Student: The target is a glutaredoxin domain-containing protein from Stentor coeruleus: MGCSCSGERGCEEPKDLTEPLFTEIVNSQIEEHEILLYTLAECEKCKKAKNILKQSGVEFEYFDLDKLQDDKKILYTLQKMTNYRKAPYFFYKGTYKGGLHDLEGLIQHGFIK

The starting binder is this nanobody: EVQLVESGGGLVQAGGSLRLFCAASGFTGDALLWAWLRQAPGKRREWVALITRSGTIKYADSVKDRFTISRDNAKNTVSLQMNSLKPEDTAIYFCARATLDLQLLWGQGTQVTVSS

Co-folded model of the target and the binder:
């Protein structure tokens, strides 16, 4: 699984991906981390996002979705919540802030310390 | 290895009550959330109730006001009090536990049968 879900709407659409359980799992995890990044392990944009956060010295957490047991359900949930199909998914203080380009902008302007 | 073991299922008359218990053995790290799900014969597994680490509790509309989820963090357990049971509640009930690292663990399930 690369940086995107091939852009297809039907990417990983098993009917159980609409379950409220995974929505609450993601919401709860976003609540637990001030700075959170959902990634794919071999995605170049994801690797860059991790490096930017590491170099900034901030405390952050990341989860490689493609290494998780329920990766497809979690990814579909993220796509529904954000209306975006491509990793990385960057969350700051409980709010979706975008992908790599958005993270770069926020770091550059000093909004993440 | 972490294992989830459900108990408390059985046969009960409509209008009756049951209390389900689920215990995690092995690793006892903090849970992101606990949940109960159920699966009736020939149907897909559905969510029933959950309780998050922060204490937020949510129920499926079909069981709201009849079921109560509670947890004991010290004992690493969760329970589901089921009141005013209906034949439609007949299902295998599964405990689920999500870790902070997004590992979702499932128990083997316990049968609840509600006779009319």
């Amino acid at each position: 699984m690369g940086c995107s879900c091939s852009g297809e709407r039907g990417c990983e659409e098993p009917k159980d991906l609409t379950e409220p359980l995974f929505t609450e799992i993601v919401n709860s995890q976003i609540e637990e981390h001030e700075i959170l990044l959902y990634t794919l392990a071999e995605c170049e944009k994801c690797k860059k996002a991790k490096n930017i956060l590491k170099q900034s010295g901030v405390e952050f957490e990341y989860f490689d979705l493609d290494k998780l047991q329920d990766d497809k359900k979690i990814l579909y949930t993220l796509q529904k919540m954000t209306n975006y199909r491509k990793a990385p998914y960057f969350f700051y203080k409980g709010t979706y802030k975008g992908g790599l380009h958005d993270l770069e902008g926020l770091i550059q302007h000093g909004f993440i310390k | 290895e972490v294992q989830l073991v459900e108990s408390g299922g059985g046969l009960v008359q409509a209008g009756g009550s049951l209390r389900l218990f689920c215990a995690a053995s092995g690793f006892t790290g903090d849970a992101l959330l606990w949940a109960w799900l159920r699966q009736a014969p020939g149907k897909r597994r559905e969510w029933v109730a959950l309780i998050t680490r922060s204490g937020t509790i949510k129920y499926a509309d079909s069981v709201k006001d009849r079921f109560t989820i509670s947890r004991d963090n010290a004992k690493n357990t969760v329970s589901l009090q089921m009141n005013s049971l209906k034949p439609e509640d007949t299902a295998i009930y599964f405990c689920a536990r999500a870790t902070l690292d997004l590992q979702l663990l499932w128990g083997q399930g316990t049968q609840v049968t509600v006779s009319s």

Where do they meet?

Tutor: The structures and binding effects here all come from computational prediction, not experiment. Numbering is sequential along each chain and follows no antibody scheme.

The site centers on a target helix with a hydrophobic patch, Leu21, Phe22 and Ile25, alongside polar Ser28 and Gln29 and acidic Glu24, Glu31 and Glu32. The binder meets the patch mainly with leucines: Leu32 and Leu33 in CDR1, Leu104 in CDR3 and framework Leu37. In CDR2, Arg53 forms a salt bridge with target Glu32, and Lys58 with Glu24. Binder Leu102 reaches beyond the helix to target Leu68 and Ile74. This design is our first reference, and any mutant that outranks the reference takes its place.

Student: What does L33Q/Q103S do?

Tutor: It ranks far worse. Binder Leu33 rests against target Leu21, Glu24 and Ile25, whereas Gln103 in CDR3 only grazes Leu68 and Gln69. Putting a polar amide on the hydrophobic patch is the likelier problem, but the mutant has no reliable bound structure to inspect.

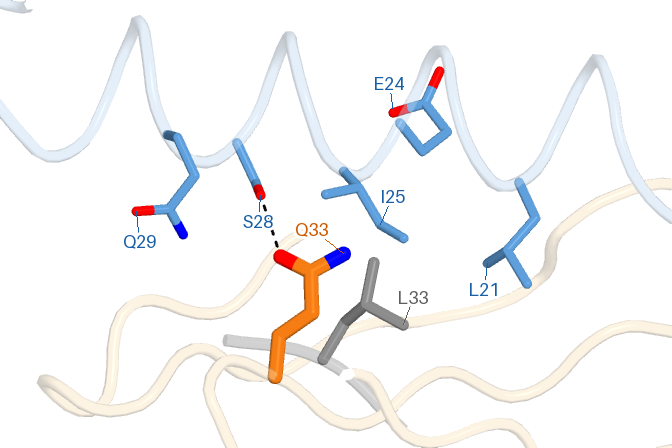
L33Q near target Leu21, Glu24 and Ile25, with the old side chain gray, the new one orange and target residues blue. Throughout, dashed lines are the polar contacts of just the one model drawn; the text goes by what most predictions agree on, which may be fewer bonds.

Student: How about L102Y/L104N?

Tutor: It ranks about level, so the reference stays. Tyr102 keeps the leucine's contacts, adds target Ile25, Tyr38 and Phe63, and hydrogen-bonds to Tyr38. Meanwhile, polar Asn104 gives up the packing against target Phe22 and Ile25. The two effects may cancel.

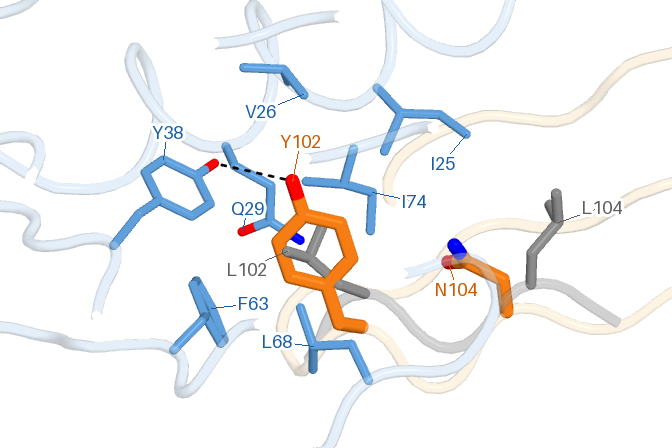
L102Y/L104N with target Ile25, Tyr38, Phe63 and Leu68.

Student: And T52K/S54R, in CDR2?

Tutor: That is a predicted gain, and the mutant becomes the reference. The short threonine and serine hardly reach the target. Lys52 now forms salt bridges with target Glu24 and Glu31 and lies against Ser28, while Arg54 pairs with Glu32 and hydrogen-bonds to the backbone of Glu31. Long, positive side chains seem to suit this acidic stretch, though their separate shares are unknown.

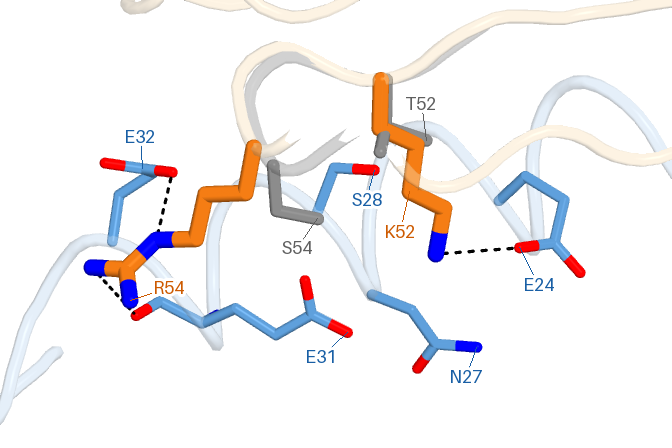
T52K/S54R with target Glu24, Ser28, Glu31 and Glu32.

Student: What happens with L32T/L33A?

Tutor: A large predicted loss. In the reference, binder Leu32 covers target Ile25, Ser28 and Gln29, and Leu33 covers Glu24 and Ile25. The mutant cannot be placed with confidence. Shortening both side chains probably removes much of the nonpolar surface that buries Ile25.

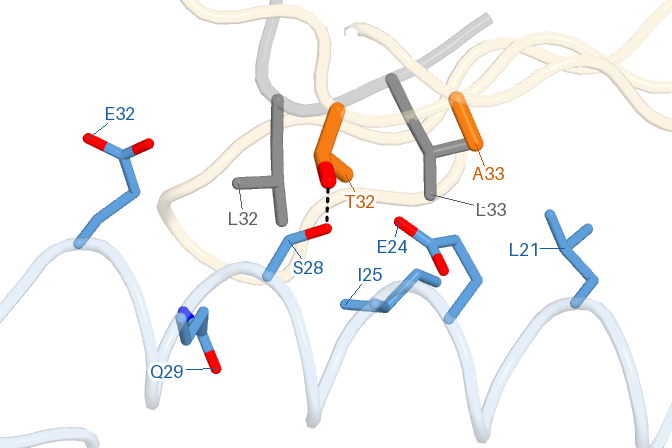
L32T/L33A with target Glu24, Ile25, Ser28 and Gln29.

Student: How does L100F/L102F fare in CDR3?

Tutor: It ranks worse. Like the leucine, Phe100 touches target Glu32 and hydrogen-bonds to Gln29 through its backbone. Phe102 keeps the old partners and adds target Ile25, Val26, Tyr38 and Phe63, and binder Trp47 gains a backbone hydrogen bond to target Leu17. These contacts don't explain the loss, a reminder that touching more need not mean fitting better.

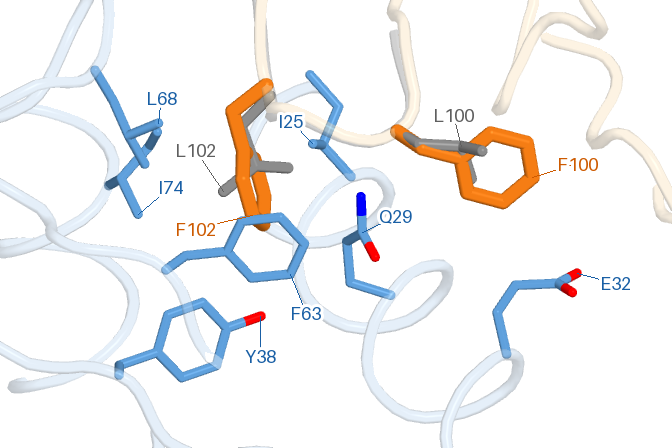
L100F/L102F with target Gln29, Glu32, Tyr38 and Phe63.

Student: What about L50I/L104Y?

Tutor: This is a predicted loss. Ile50 in CDR2 stays on target Glu24 and adds Leu21. Tyr104 keeps target Phe22 but trades Ile25 for Asp70. The larger ring may fit the hydrophobic patch less well, although the branching change at 50 could also be responsible.

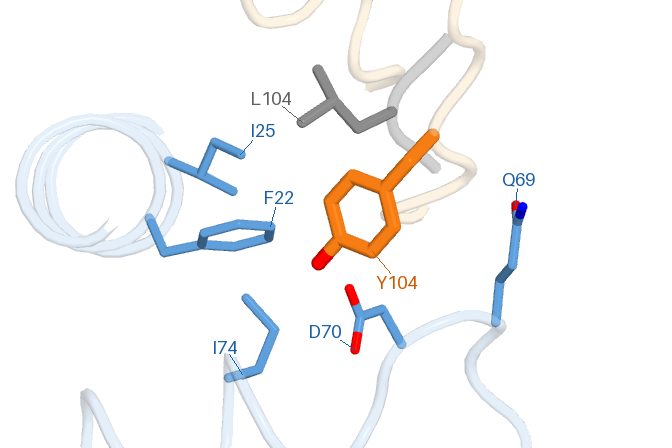
L104Y with target Phe22, Ile25 and Asp70.

Student: And L32R/L104G?

Tutor: The pair ranks far worse, with no dependable bound arrangement. Arginine brings a charge to where binder Leu32 meets target Ile25, Ser28 and Gln29, and glycine removes the side chain lying on Phe22 and Ile25. Either could disrupt the hydrophobic center of the interface.

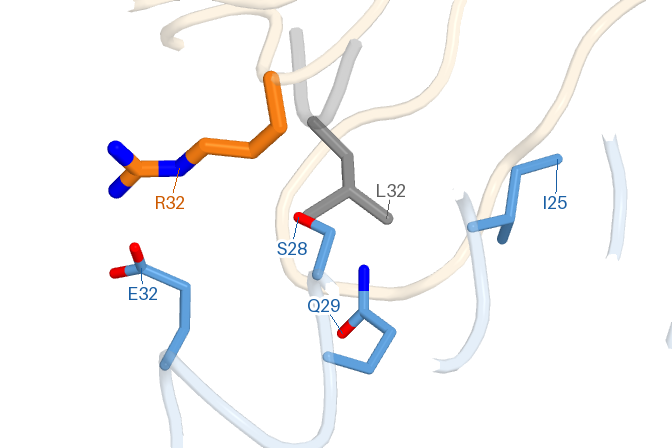
L32R with target Ile25, Ser28, Gln29 and Glu32.

Student: What comes of A31L/L104I?

Tutor: It ranks better, and both replacements join the reference. Binder position 31, in CDR1, makes no lasting target contact as either residue. Ile104 retains target Phe22 and Ile25 and adds Asp70. Elsewhere, binder Arg45 settles against target Thr18, and Lys52 gains a hydrogen bond to Ser28. A better fit at 104 is plausible, but an indirect effect of Leu31 can't be excluded.

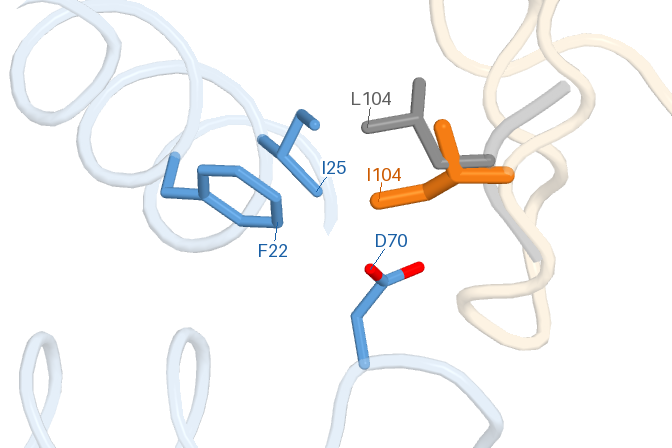
L104I with target Phe22, Ile25 and Asp70.

Student: How does L33M/R53Q compare?

Tutor: It ranks below the reference. Met33 touches target Glu24 and Ile25, as the leucine does. Neutral Gln53 offers target Glu32 a hydrogen bond in place of a salt bridge, and binder Lys52 loses its bridge to Glu31. Weaker charge pairing is a likely cause.

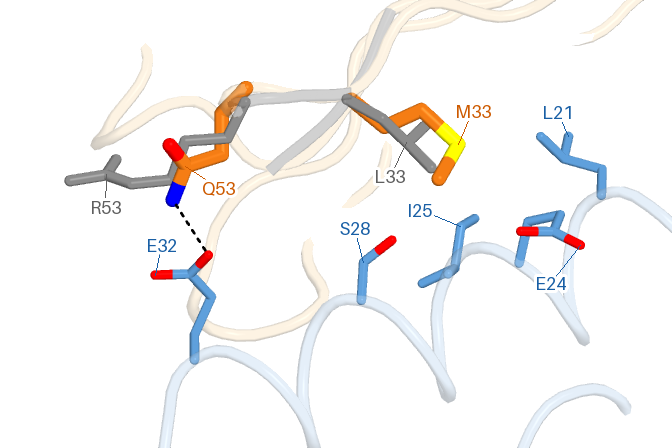
L33M/R53Q with target Glu24, Ile25 and Glu32.

Student: What does K52R/I104V do?

Tutor: It brings a predicted gain and is carried forward. Arg52 keeps the salt bridges to target Glu24 and Glu31 and still lies against Ser28, though without the hydrogen bond. The smaller Val104 holds only target Phe22, releasing Ile25 and Asp70, while binder Arg54 gains packing against Glu31. Arginine's broad charged group may span the glutamates better, but the contacts don't settle which replacement helps.

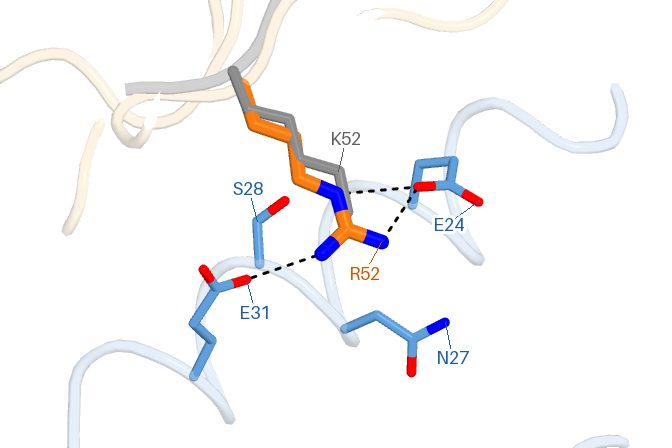
K52R with target Glu24, Ser28 and Glu31.

Student: And L32M/L33A?

Tutor: That mutant ranks far worse. Met32 preserves the contacts with target Ile25, Ser28 and Gln29, but Ala33 loses Ile25 and merely brushes Ser28. A new salt bridge from binder Arg44 to target Glu13 doesn't compensate. Both mutants containing Ala33 fall steeply, which suggests a need for bulk there, though both also alter Leu32.

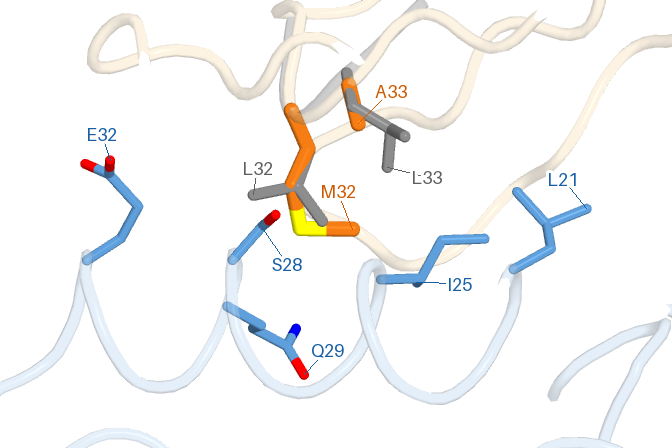
L32M/L33A with target Ile25, Ser28 and Gln29.

Student: What about L32E/R52G?

Tutor: The predicted loss is large, and no trustworthy complex emerges. Glycine cannot make Arg52's salt bridges to target Glu24 and Glu31. At binder position 32, a carboxylate replaces the leucine covering target Ile25, and the acidic helix may well repel it.

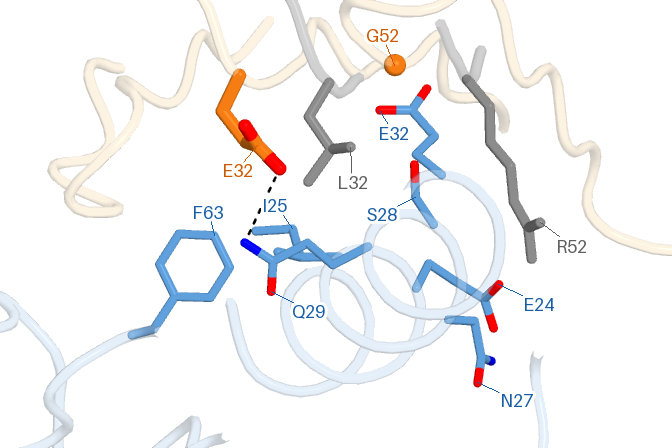
L32E/R52G with target Glu24, Ile25, Ser28 and Glu32.

Student: How does D101E/L102I do?

Tutor: It ranks worse. Binder residue 101 only skims the target near Phe63 and Leu68, whichever acid it is. Ile102 keeps target Gln29, Phe63, Leu68 and Ile74 and adds Tyr38. In the framework, Arg44 gains a hydrogen bond to the backbone of target Lys15, while Leu37 leaves Leu21. That lost packing may matter, but the local contacts show no clear cause.

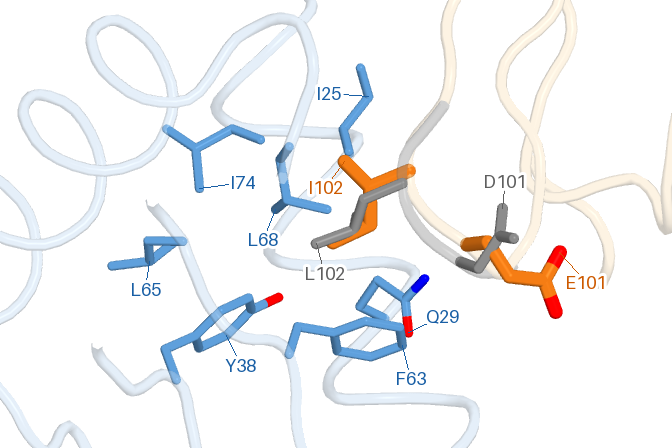
D101E/L102I with target Tyr38, Phe63, Leu68 and Ile74.

Student: What happens with L33K/L102Q?

Tutor: It falls far below the reference, and its placement on the target is uncertain. Binder Leu33 sits on target Ile25, and Leu102 among Gln29, Phe63, Leu68 and Ile74. Burying a charge and an amide against these mostly nonpolar surfaces probably costs too much hydration.

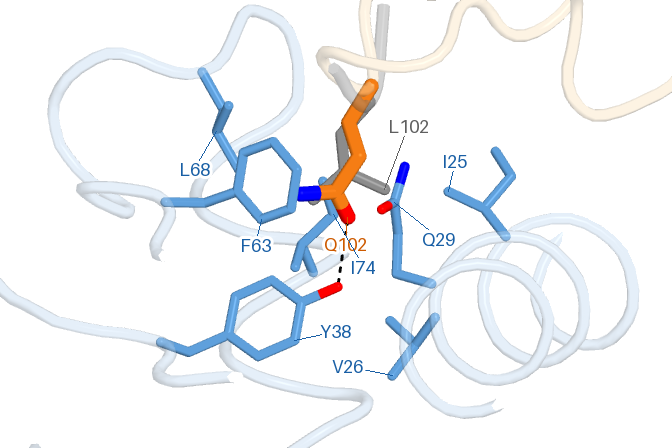
L102Q with target Gln29, Phe63, Leu68 and Ile74.

Student: And L33V/R54Y?

Tutor: A predicted loss. Val33 still reaches target Ile25. Tyr54 touches and hydrogen-bonds to target Glu32, but lacks arginine's salt bridge there and its contact with Glu31. The missing charge may be the cause, perhaps together with valine's smaller size.

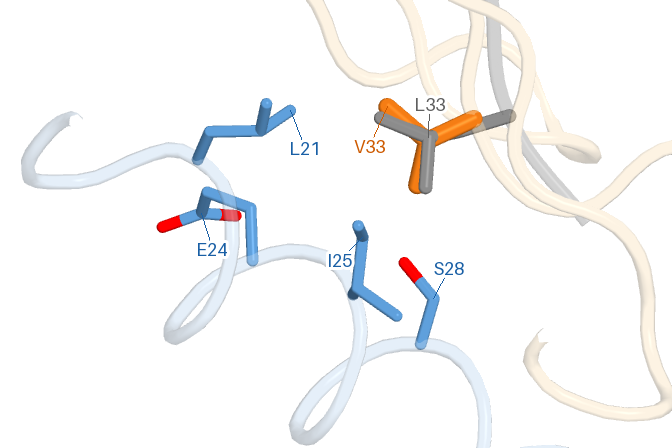
L33V with target Leu21, Glu24 and Ile25.

Student: How about L33F/R54H?

Tutor: It ranks far worse. Phe33 spreads from target Ile25 onto Leu21 and Glu24, while binder Leu37 loses Thr18 and Leu21, so the ring may be displacing the framework. His54, probably neutral, hydrogen-bonds to target Glu32 without arginine's salt bridge or packing. Both could contribute.

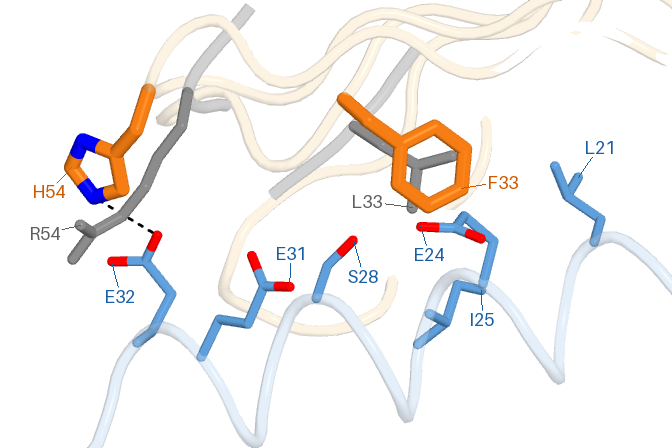
L33F/R54H with target Leu21, Ile25, Glu31 and Glu32.

Student: Which design is best overall?

Tutor: The one carrying A31L/T52R/S54R/L104V relative to the start. It ranks far better than the starting nanobody, and its interface is predicted with confidence. Its sequence is: EVQLVESGGGLVQAGGSLRLFCAASGFTGDLLLWAWLRQAPGKRREWVALIRRRGTIKYADSVKDRFTISRDNAKNTVSLQMNSLKPEDTAIYFCARATLDLQVLWGQGTQVTVSS

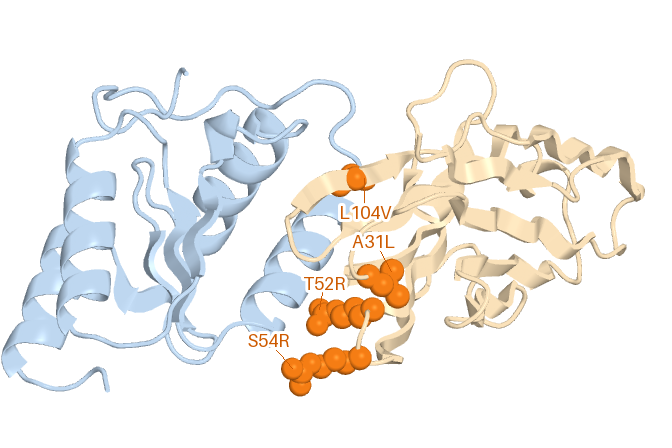
The final complex, with the target pale blue, the binder pale orange and side chains that differ from the start as orange spheres.

Student: So what does this target want from a binder?

Tutor: The predictions favor an aliphatic center bordered by positive charge, though paired replacements leave each position's share an inference. In CDR2, they favor long, basic side chains: Arg52 between target Glu24 and Glu31, Arg53 and Arg54 at Glu32, and the unchanged Lys58 at Glu24.

At the center, they favor binder Leu32 and Leu33 over target Ile25, Leu102 against Phe63, Leu68 and Ile74, and a compact branched residue at 104, valine or isoleucine, on Phe22. Framework Leu37, Trp47 and Trp106 complete the cover around target Pro20 and Leu21.

They disfavor shrinking the binder's leucines at 32 and 33 or making them polar or charged, even positively, and they disfavor removing basic residues from 52 to 54. Mutants that add aromatic rings show no predicted gain, even when they touch more of the target.